The target is a thioredoxin family protein from the bacterium Priestia flexa, possibly one domain of a longer chain. Proteins of this family commonly use a pair of cysteines to carry out thiol-disulfide chemistry. The binder is a nanobody, a single antibody domain that reaches its target mainly through three loops, CDR1 to CDR3. Everything said here about structure and binding is a model's computed expectation, plausible but not tested in the laboratory.

Target sequence: MVFIMNSQYKAKAELYSDQASIKQLNQKLKESQDLYVYYYQVNCEHCKRVSPFLIPLAKKQGKEFTILNLEKYPDGWNQMFIMETPTLIYYRNGQEFGRIEGEHTEEEYKNFFKKY
Starting nanobody sequence: QVKLEESGGGSVQAGGSLRLSCAASGHILRILSMGWFRQVPGKEREGVARIRTKSGKTWYADSVRDRFTISQDNAKNTVYLQMNSLKLEDTAIYYCTLLQEGRPASFIYDTVWGQGTQVTVSS

The two are predicted to dock like this:
Amino acid sequence: MVFIMNSQYKAKAELYSDQASIKQLNQKLKESQDLYVYYYQVNCEHCKRVSPFLIPLAKKQGKEFTILNLEKYPDGWNQMFIMETPTLIYYRNGQEFGRIEGEHTEEEYKNFFKKY
Amino acid sequence: QVKLEESGGGSVQAGGSLRLSCAASGHILRILSMGWFRQVPGKEREGVARIRTKSGKTWYADSVRDRFTISQDNAKNTVYLQMNSLKLEDTAIYYCTLLQEGRPASFIYDTVWGQGTQVTVSS
Repeated sequence: MVFIMNSQYKAKAELYSDQASIKQLNQKLKESQDLYVYYYQVNCEHCKRVSPFLIPLAKKQGKEFTILNLEKYPDGWNQMFIMETPTLIYYRNGQEFGRIEGEHTEEEYKNFFKKY
Repeated sequence: QVKLEESGGGSVQAGGSLRLSCAASGHILRILSMGWFRQVPGKEREGVARIRTKSGKTWYADSVRDRFTISQDNAKNTVYLQMNSLKLEDTAIYYCTLLQEGRPASFIYDTVWGQGTQVTVSS
């Protein structure tokens, strides 16, 4: 029991290893030519369903990727105009070019990454 | 393909009101939402207000809640921002934005930006 729970904790921590503060996100927007940002909440059932496959998928794209926890950094709601979670946004040179809002299938997220 | 034309900006004294308009034209696909961002020079853009065109659901930044109202005329693909009780900190360039169906998939939304309109609030 303890060993299994410890392993789940480590796997969860590795999954969210690309988290940023709102300040770090703003800096990445200035620095990155291409950036995907995943906006989520820990207490969001839709986020819980998609994060296990969306985050690994995003990490495989070969572009900058970061994650913003909107419970921890609530200023992100207003600054990035997030209406719901999960939300994934593609930015080019700091400007939003497109987004996908709400819970979707893995194939639907793959199509987002293929477009952007 | 799609163009956004903002209007209604200008100068106003603190406590005053302005109404911004934004009309979408061109090759318009299904619109998910329209809204407004603003930017003070040297600072990051921030969301101000957004409306989901189908449901009419609105969202406001905390700093403008109860002072600003977003509304729409879907027949004209136009969104409005009524700005009341304006403050000095509302001075910014206001950008209309539109989220529309992207190709090839209807659940990916392309973001269209207007050129911006200046709002200046003076004491």

Residues are numbered sequentially along each chain, not by an antibody scheme. The site on the target combines an exposed strand, Gln95 to Glu101, with helical residues such as Lys30, His104, Glu108, Asn111, Phe112 and Lys115, and a loop holding Phe81, Met83 and Glu84. It is a mixed surface, with greasy patches set among acidic and basic groups. In the starting design, CDR2 covers the Phe81/Met83 loop and Glu101, while CDR3 runs along the strand and reaches the helix.

The first variant, G102S + F107L + I108N, falls entirely in CDR3. In the starting design, Gly102 only grazes the target's Lys115, Phe107 packs against Ile100, His104 and Glu108, and Ile108 sits on Asn111 and Phe112. Predicted binding is reduced, so the starting design stays the best. Ser102 gains a hydrogen bond to Lys115, but Leu107 keeps only Glu108, and Asn108 rests on Phe112 and Lys115. The likely cost is the loss of an aromatic ring and a greasy side chain from a partly greasy surface.

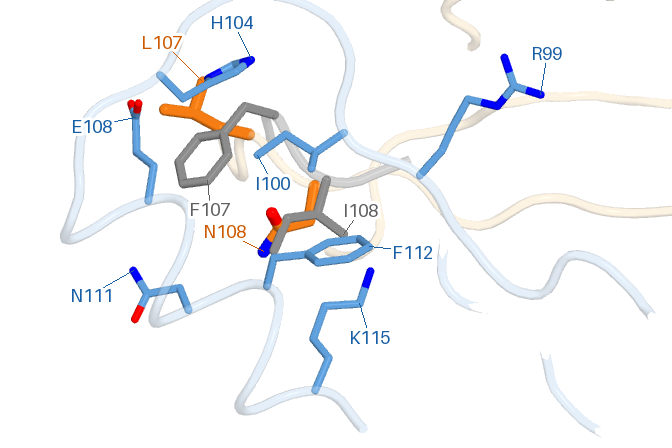
Close-up of F107L and I108N, with the old side chains in gray, the new ones in orange and the target's Ile100, His104, Glu108, Asn111 and Phe112 in blue. Only one of the repeated predictions is pictured each time, with dashes for its possible hydrogen bonds; the description keeps to bonds found in a majority of the models.

I28L + D110P pairs a CDR1 mutation with one in CDR3. Ile28 has no steady contact with the target, whereas the binder's Asp110 forms a salt bridge with Lys115 and a hydrogen bond to Tyr116. The variant is predicted to bind less well and is dropped. Leu28 still makes no steady contact, and Pro110 merely brushes its neighbors. Proline has no charge to offer Lys115, which probably accounts for much of the loss.

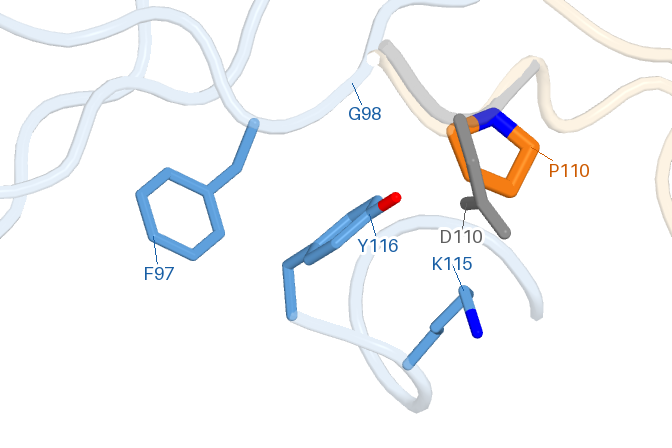
Close-up of D110P beside the target's Phe97, Gly98, Lys115 and Tyr116.

Y109F + T111Y changes two CDR3 residues lying along the target's strand. Tyr109 pairs backbone to backbone with Arg99; Thr111 does the same with Phe97, and also packs on Glu96 and Phe97 and hydrogen-bonds to Glu96. Predicted binding is greatly reduced, and the starting design remains in place. The model no longer settles on a trustworthy pose, so the new contacts can't be read. Perhaps the bulky Tyr111 fits poorly where a small polar residue sat, but the pair doesn't show which mutation matters more.

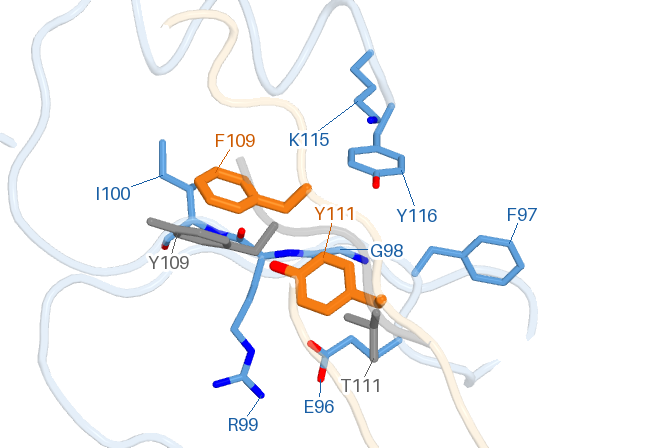
Close-up of Y109F and T111Y, with the variant laid onto the earlier design's pose, near the target's Glu96, Phe97 and Arg99.

R52Y + R103E + F107D spans CDR2 and CDR3. Arg52 packs on Met83 and forms salt bridges with the target's Glu84 and Glu101; Arg103 contributes a backbone hydrogen bond to Lys115; Phe107 has the contacts already described. This combination is predicted to be a weaker binder, and nothing is carried forward. Tyr52 keeps Met83 but loses both salt bridges, Glu103 has no steady contact, and Asp107 hydrogen-bonds to His104 while lying near Glu108. Putting negative charge beside an acidic residue, and removing positive charge from two others, plausibly hurts.

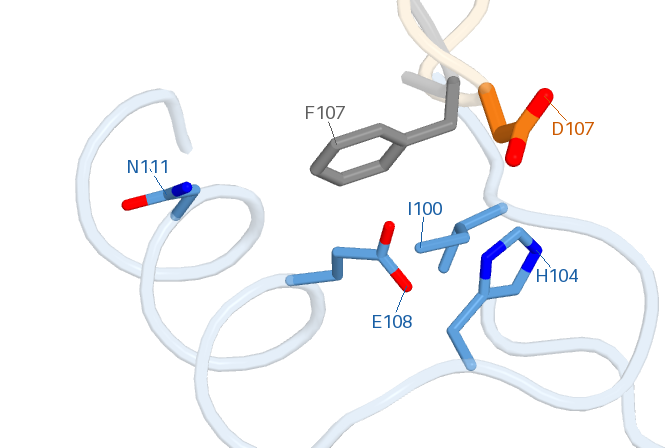
Close-up of F107D beside the target's Ile100, His104, Glu108 and Asn111.

G102K + F107I returns to two CDR3 positions, where Gly102 grazes Lys115 and Phe107 covers Ile100, His104 and Glu108. Predicted binding is again reduced, and the starting design is kept. Ile107 touches the same three residues as phenylalanine did, so the contact list doesn't explain the loss there. Lys102 packs on Lys115, however, and the two like charges may repel.

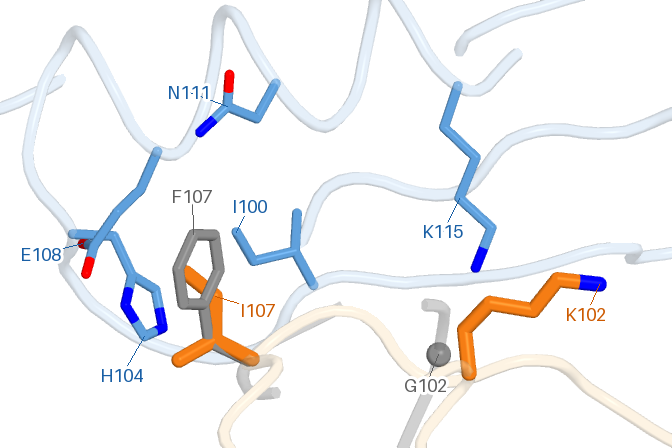
Close-up of G102K and F107I beside the target's Ile100, His104, Glu108 and Lys115.

L32E + G102I + F107H changes Leu32 in CDR1, which lies lightly against Glu101, along with Gly102 and Phe107. Predicted binding is improved, and all three mutations enter the best design so far. His107 still packs on His104 and now pairs backbone to backbone with Glu101, while Ile102 touches Lys115 only lightly. Glu32 sits near the like-charged Glu101, which is no obvious advantage. A ring that is also polar may suit position 107, but the three mutations aren't separated.

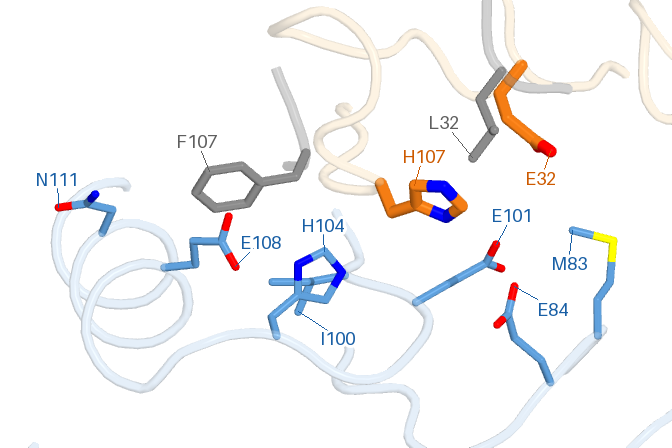
Close-up of L32E and F107H beside the target's Ile100, Glu101, His104 and Glu108.

S106L + H107F + D110Y works on that new design. Ser106 skims His104, His107 has the contacts just gained, and Asp110 holds Lys115 and Tyr116. Predicted binding drops sharply, so the design with His107 stays. Leu106 packs on Asn111 and Phe107 on His104 and Glu108, but Tyr110 has no salt bridge to Lys115, and Tyr109 loses its backbone pairing with Arg99. Losing the charge at position 110 is a likely contributor, though not an isolated one.

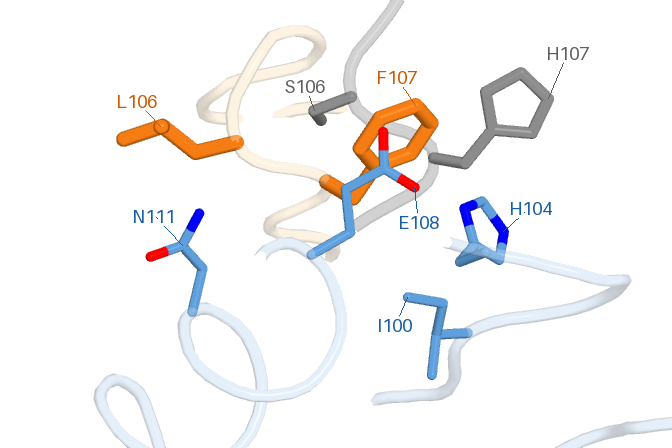
Close-up of S106L and H107F, with the old binder laid onto the new pose, beside the target's His104, Glu108 and Asn111.

R52I + L99A removes two larger side chains: Arg52, bridged to Glu84 and Glu101, and Leu99 of CDR3, which packs on the target's Arg99. The result is much reduced predicted binding, and the best design is unchanged. Neither Ile52 nor Ala99 makes a steady contact. An uncharged isoleucine can't pair with the two glutamates, which probably matters, although the loss of Leu99 is mixed in.

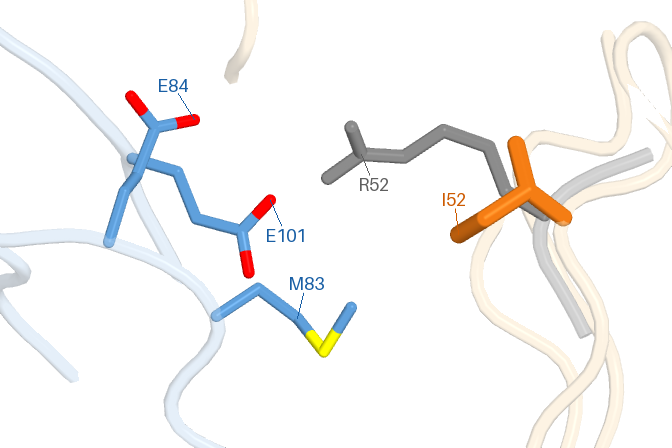
Close-up of R52I beside the target's Met83, Glu84 and Glu101.

R52Y + Y109G again replaces Arg52, this time together with Tyr109, whose backbone pairs with Arg99 and whose side chain packs on Arg99 and Glu101. Predicted binding is strongly reduced, and both mutations are discarded. Tyr52 packs on Met83 and hydrogen-bonds to Glu101, but has no salt bridge. Gly109 keeps the backbone pairing and adds a backbone hydrogen bond to Tyr116, yet it has no side chain with which to cover the strand, a probable part of the cost.

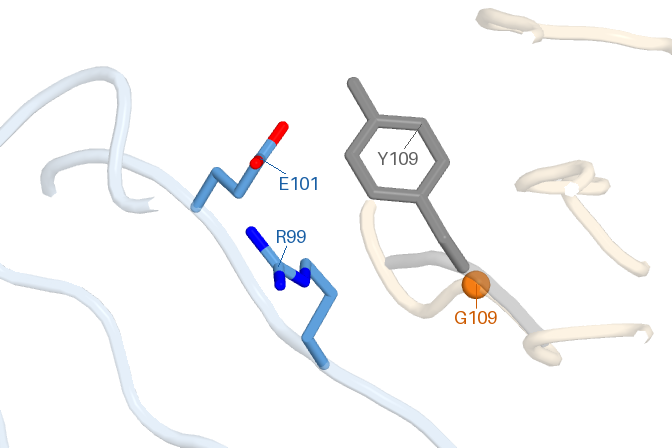
Close-up of Y109G beside the target's Arg99 and Glu101.

P104G + H107Y stays within CDR3. Pro104 has no steady contact with the target; His107 packs on His104 and pairs through its backbone with Glu101. Predicted binding is improved, and both mutations are carried forward. Gly104 still touches nothing steadily, but Tyr107 packs on Ile100, His104 and Glu108 and hydrogen-bonds to Asn111. This comes despite the loss of Arg52's salt bridge with Glu84. Tyrosine probably helps by joining a broad ring to a polar group, though a contribution from Gly104 can't be excluded.

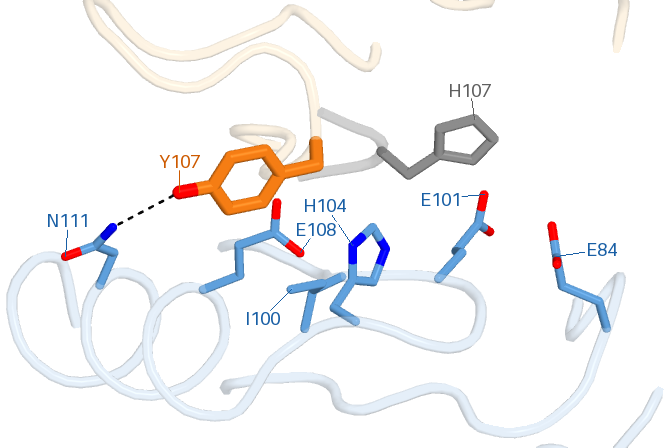
Close-up of H107Y beside the target's Ile100, His104, Glu108 and Asn111.

R50Q + D110P touches two charged residues. Arg50 in CDR2 packs on Phe81 and Met83 and forms a salt bridge with Glu101, though it also lies near the like-charged Arg99; Asp110 bridges to Lys115. Predicted binding is far lower, and the best design so far stands. No dependable pose emerges, so there are no new contacts to interpret. Both mutations remove a charge that had an opposite partner, which offers a reasonable explanation.

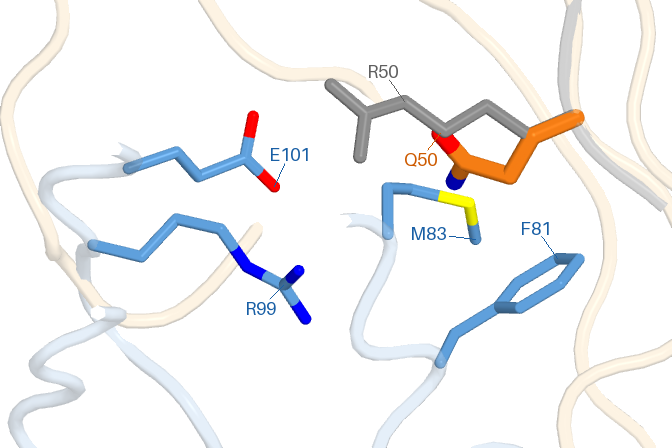
Close-up of R50Q, with the variant laid onto the earlier design's pose, beside the target's Phe81, Met83, Arg99 and Glu101.

R50Y + Y109R + D110W changes the same two charged positions plus Tyr109, which here packs on Arg99 and also makes backbone hydrogen bonds to Arg99 and Tyr116. Predicted binding is again greatly reduced, and the variant is set aside. Tyr50 still covers Phe81 and Met83, and Arg109 retains its predecessor's contacts. What disappears is the pair of salt bridges, Arg50 with Glu101 and Asp110 with Lys115. Their loss probably outweighs the contact Arg52 regains with Glu84.

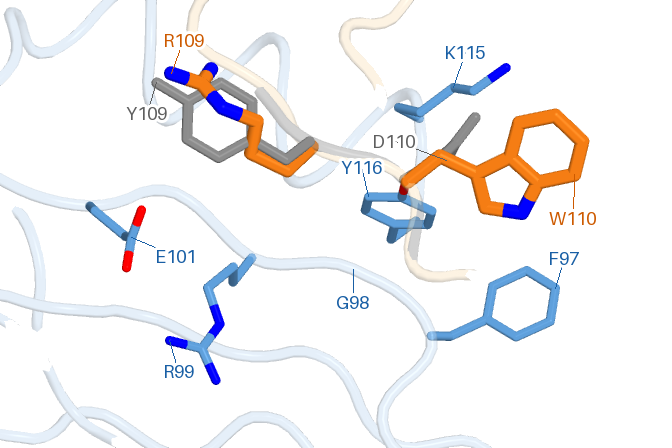
Close-up of Y109R and D110W beside the target's Phe97, Arg99, Lys115 and Tyr116.

R50G + T111K pairs a CDR2 mutation with one at Thr111, which packs on Glu96 and Phe97 and hydrogen-bonds to Glu96. This too is predicted to bind far less well, leaving the best design as it was. Lys111 keeps its backbone pairing and forms a salt bridge with Glu96, though it lies near the positive Arg99. Gly50 only skims Phe81, having neither the length nor the charge of arginine, and that may well be the larger loss.

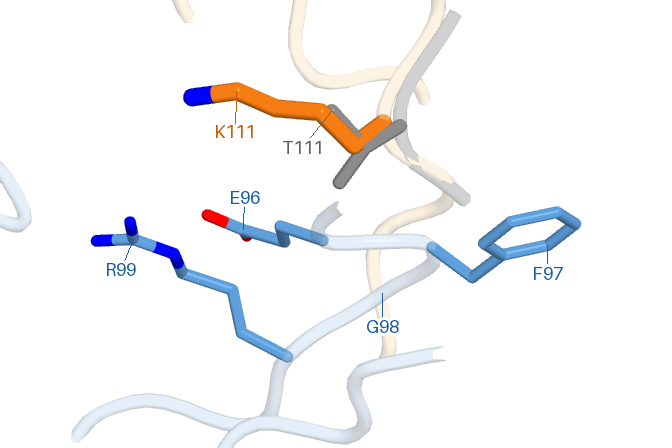
Close-up of T111K beside the target's Glu96, Phe97 and Arg99.

Y107W + I108T alters neighboring CDR3 residues: Tyr107, with its packing and its hydrogen bond to Asn111, and Ile108, now packed on Asn111, Phe112 and Tyr116. Predicted binding is much reduced, and Tyr107 and Ile108 are retained. Trp107 packs only on His104, and Thr108 only on Phe112; Tyr109 also loses its packing on Arg99. A larger ring doesn't make up for the lost contacts, and the smaller, more polar threonine probably covers the greasy patch less well.

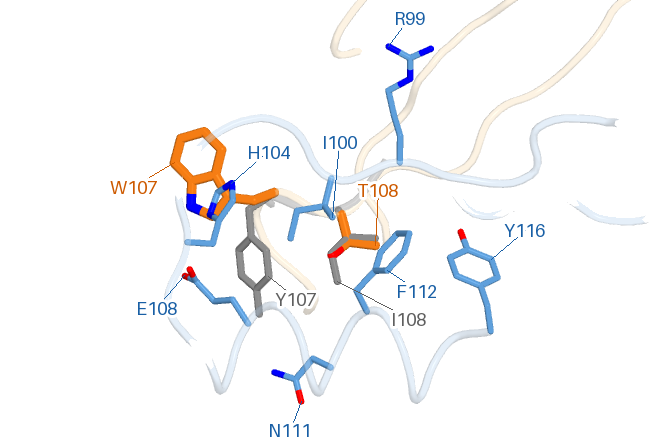
Close-up of Y107W and I108T beside the target's His104, Glu108, Asn111 and Phe112.

L29Y + W59Y combines CDR1 and CDR2. Leu29 makes no steady contact, while Trp59 packs on Phe81 and Met83. Predicted binding is improved, and both tyrosines join the best design so far. Tyr29 still has no steady contact, and Tyr59 covers the same two residues as tryptophan did. Arg52 also recovers its salt bridge with Glu84, which may help, but the contacts don't show which mutation is responsible.

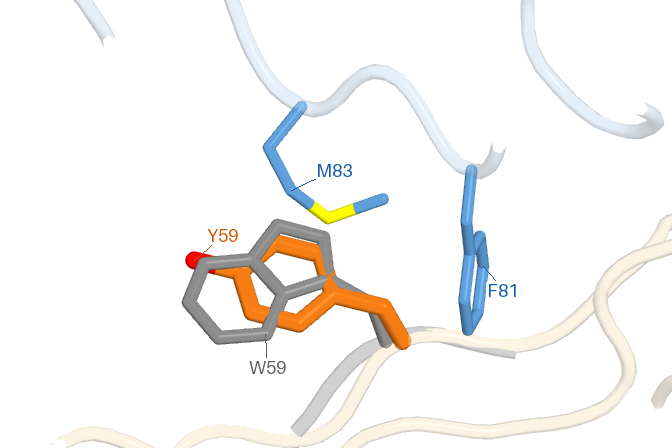
Close-up of W59Y beside the target's Phe81 and Met83.

R50A + Y59R + I108P moves the positive charge within CDR2 and alters CDR3. Arg50 pairs with Glu101, Tyr59 covers Phe81 and Met83, and Ile108 packs on Asn111, Phe112 and Tyr116. Predicted binding is sharply reduced, and the best design is retained. The nanobody also sits differently on the target, so contacts can't be compared one for one. Arg59 does form a salt bridge with Glu101, but Ala50 touches only Phe81 and Pro108 has no steady contact. Losing the greasy anchor at 108 is one likely factor.

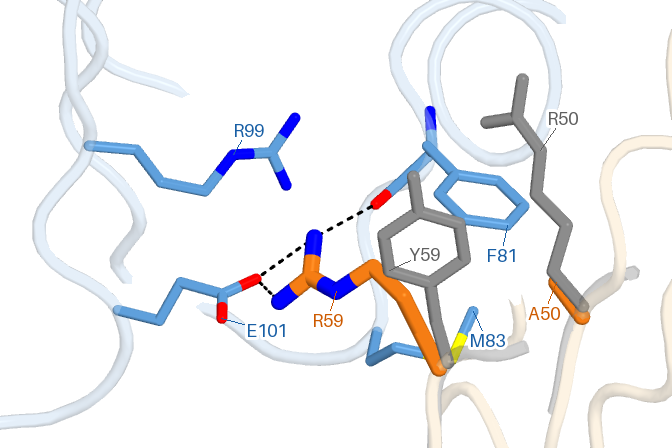
Close-up of R50A and Y59R, with the old binder laid onto the new pose, beside the target's Phe81, Met83, Arg99 and Glu101.

Y59R + Y107N + I108L keeps Arg50 but changes Tyr59, Tyr107 and Ile108, whose contacts are as before. Predicted binding is greatly reduced, and none of the three is adopted. Arg59 still packs on Phe81 and Met83 and hydrogen-bonds to the backbone of Ile82. Leu108 packs on Ile100 and Phe112, while Asn107 reaches only His104. Asparagine has no aromatic ring to spread over this surface, a probable source of some of the loss.

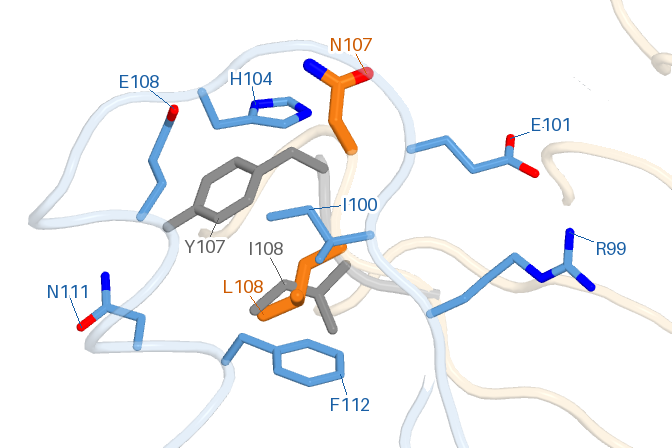
Close-up of Y107N and I108L beside the target's Ile100, His104, Glu108, Asn111 and Phe112.

The overall best is therefore the design that gained L29Y + W59Y. Relative to the start it carries L29Y, L32E, W59Y, G102I, P104G and F107Y, and its predicted binding is greatly improved.

Final nanobody sequence: QVKLEESGGGSVQAGGSLRLSCAASGHIYRIESMGWFRQVPGKEREGVARIRTKSGKTYYADSVRDRFTISQDNAKNTVYLQMNSLKLEDTAIYYCTLLQEIRGASYIYDTVWGQGTQVTVSS

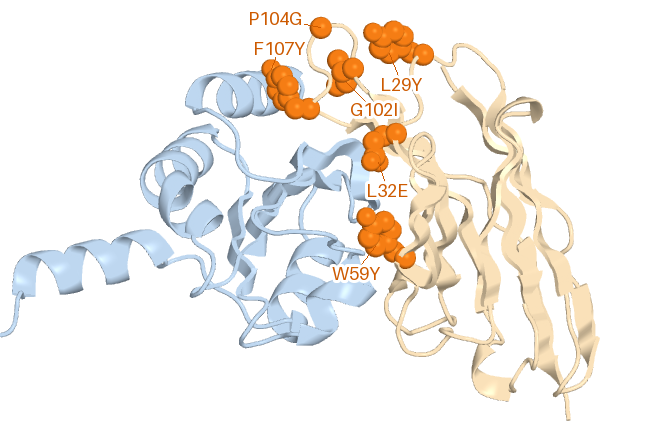
The whole final complex, with the target in pale blue, the binder in pale orange and the side chains that differ from the start as orange spheres.

Taken together, the predictions favor a binder that matches both the charges and the greasy patches of this site. In CDR2, they favor arginine at 50 and 52, facing Glu101 and Glu84; every replacement tried there comes with reduced predicted binding, though always alongside other mutations. Position 59 seems to want an aromatic residue over Phe81 and Met83, with tyrosine in the best design and arginine appearing only in weaker variants.

In CDR3, position 107 favors tyrosine, which combines a ring with a hydrogen bond to Asn111; aliphatic, acidic and asparagine replacements all appear in weaker variants, as does tryptophan. Ile108 is best left as a greasy contact with Phe112, since even leucine appears only in a losing combination. Asp110 should keep its negative charge for Lys115, the clearest single lesson, because its partner mutation in I28L + D110P lies away from the target. Tyr109 and Thr111 are best kept along the strand, and Leu99 over Arg99, although their separate contributions remain unresolved. At 102, isoleucine is favored over serine or lysine only in combination. The main things to avoid are unpaired charge, like charges facing each other, and the loss of side chains that cover the greasy patches.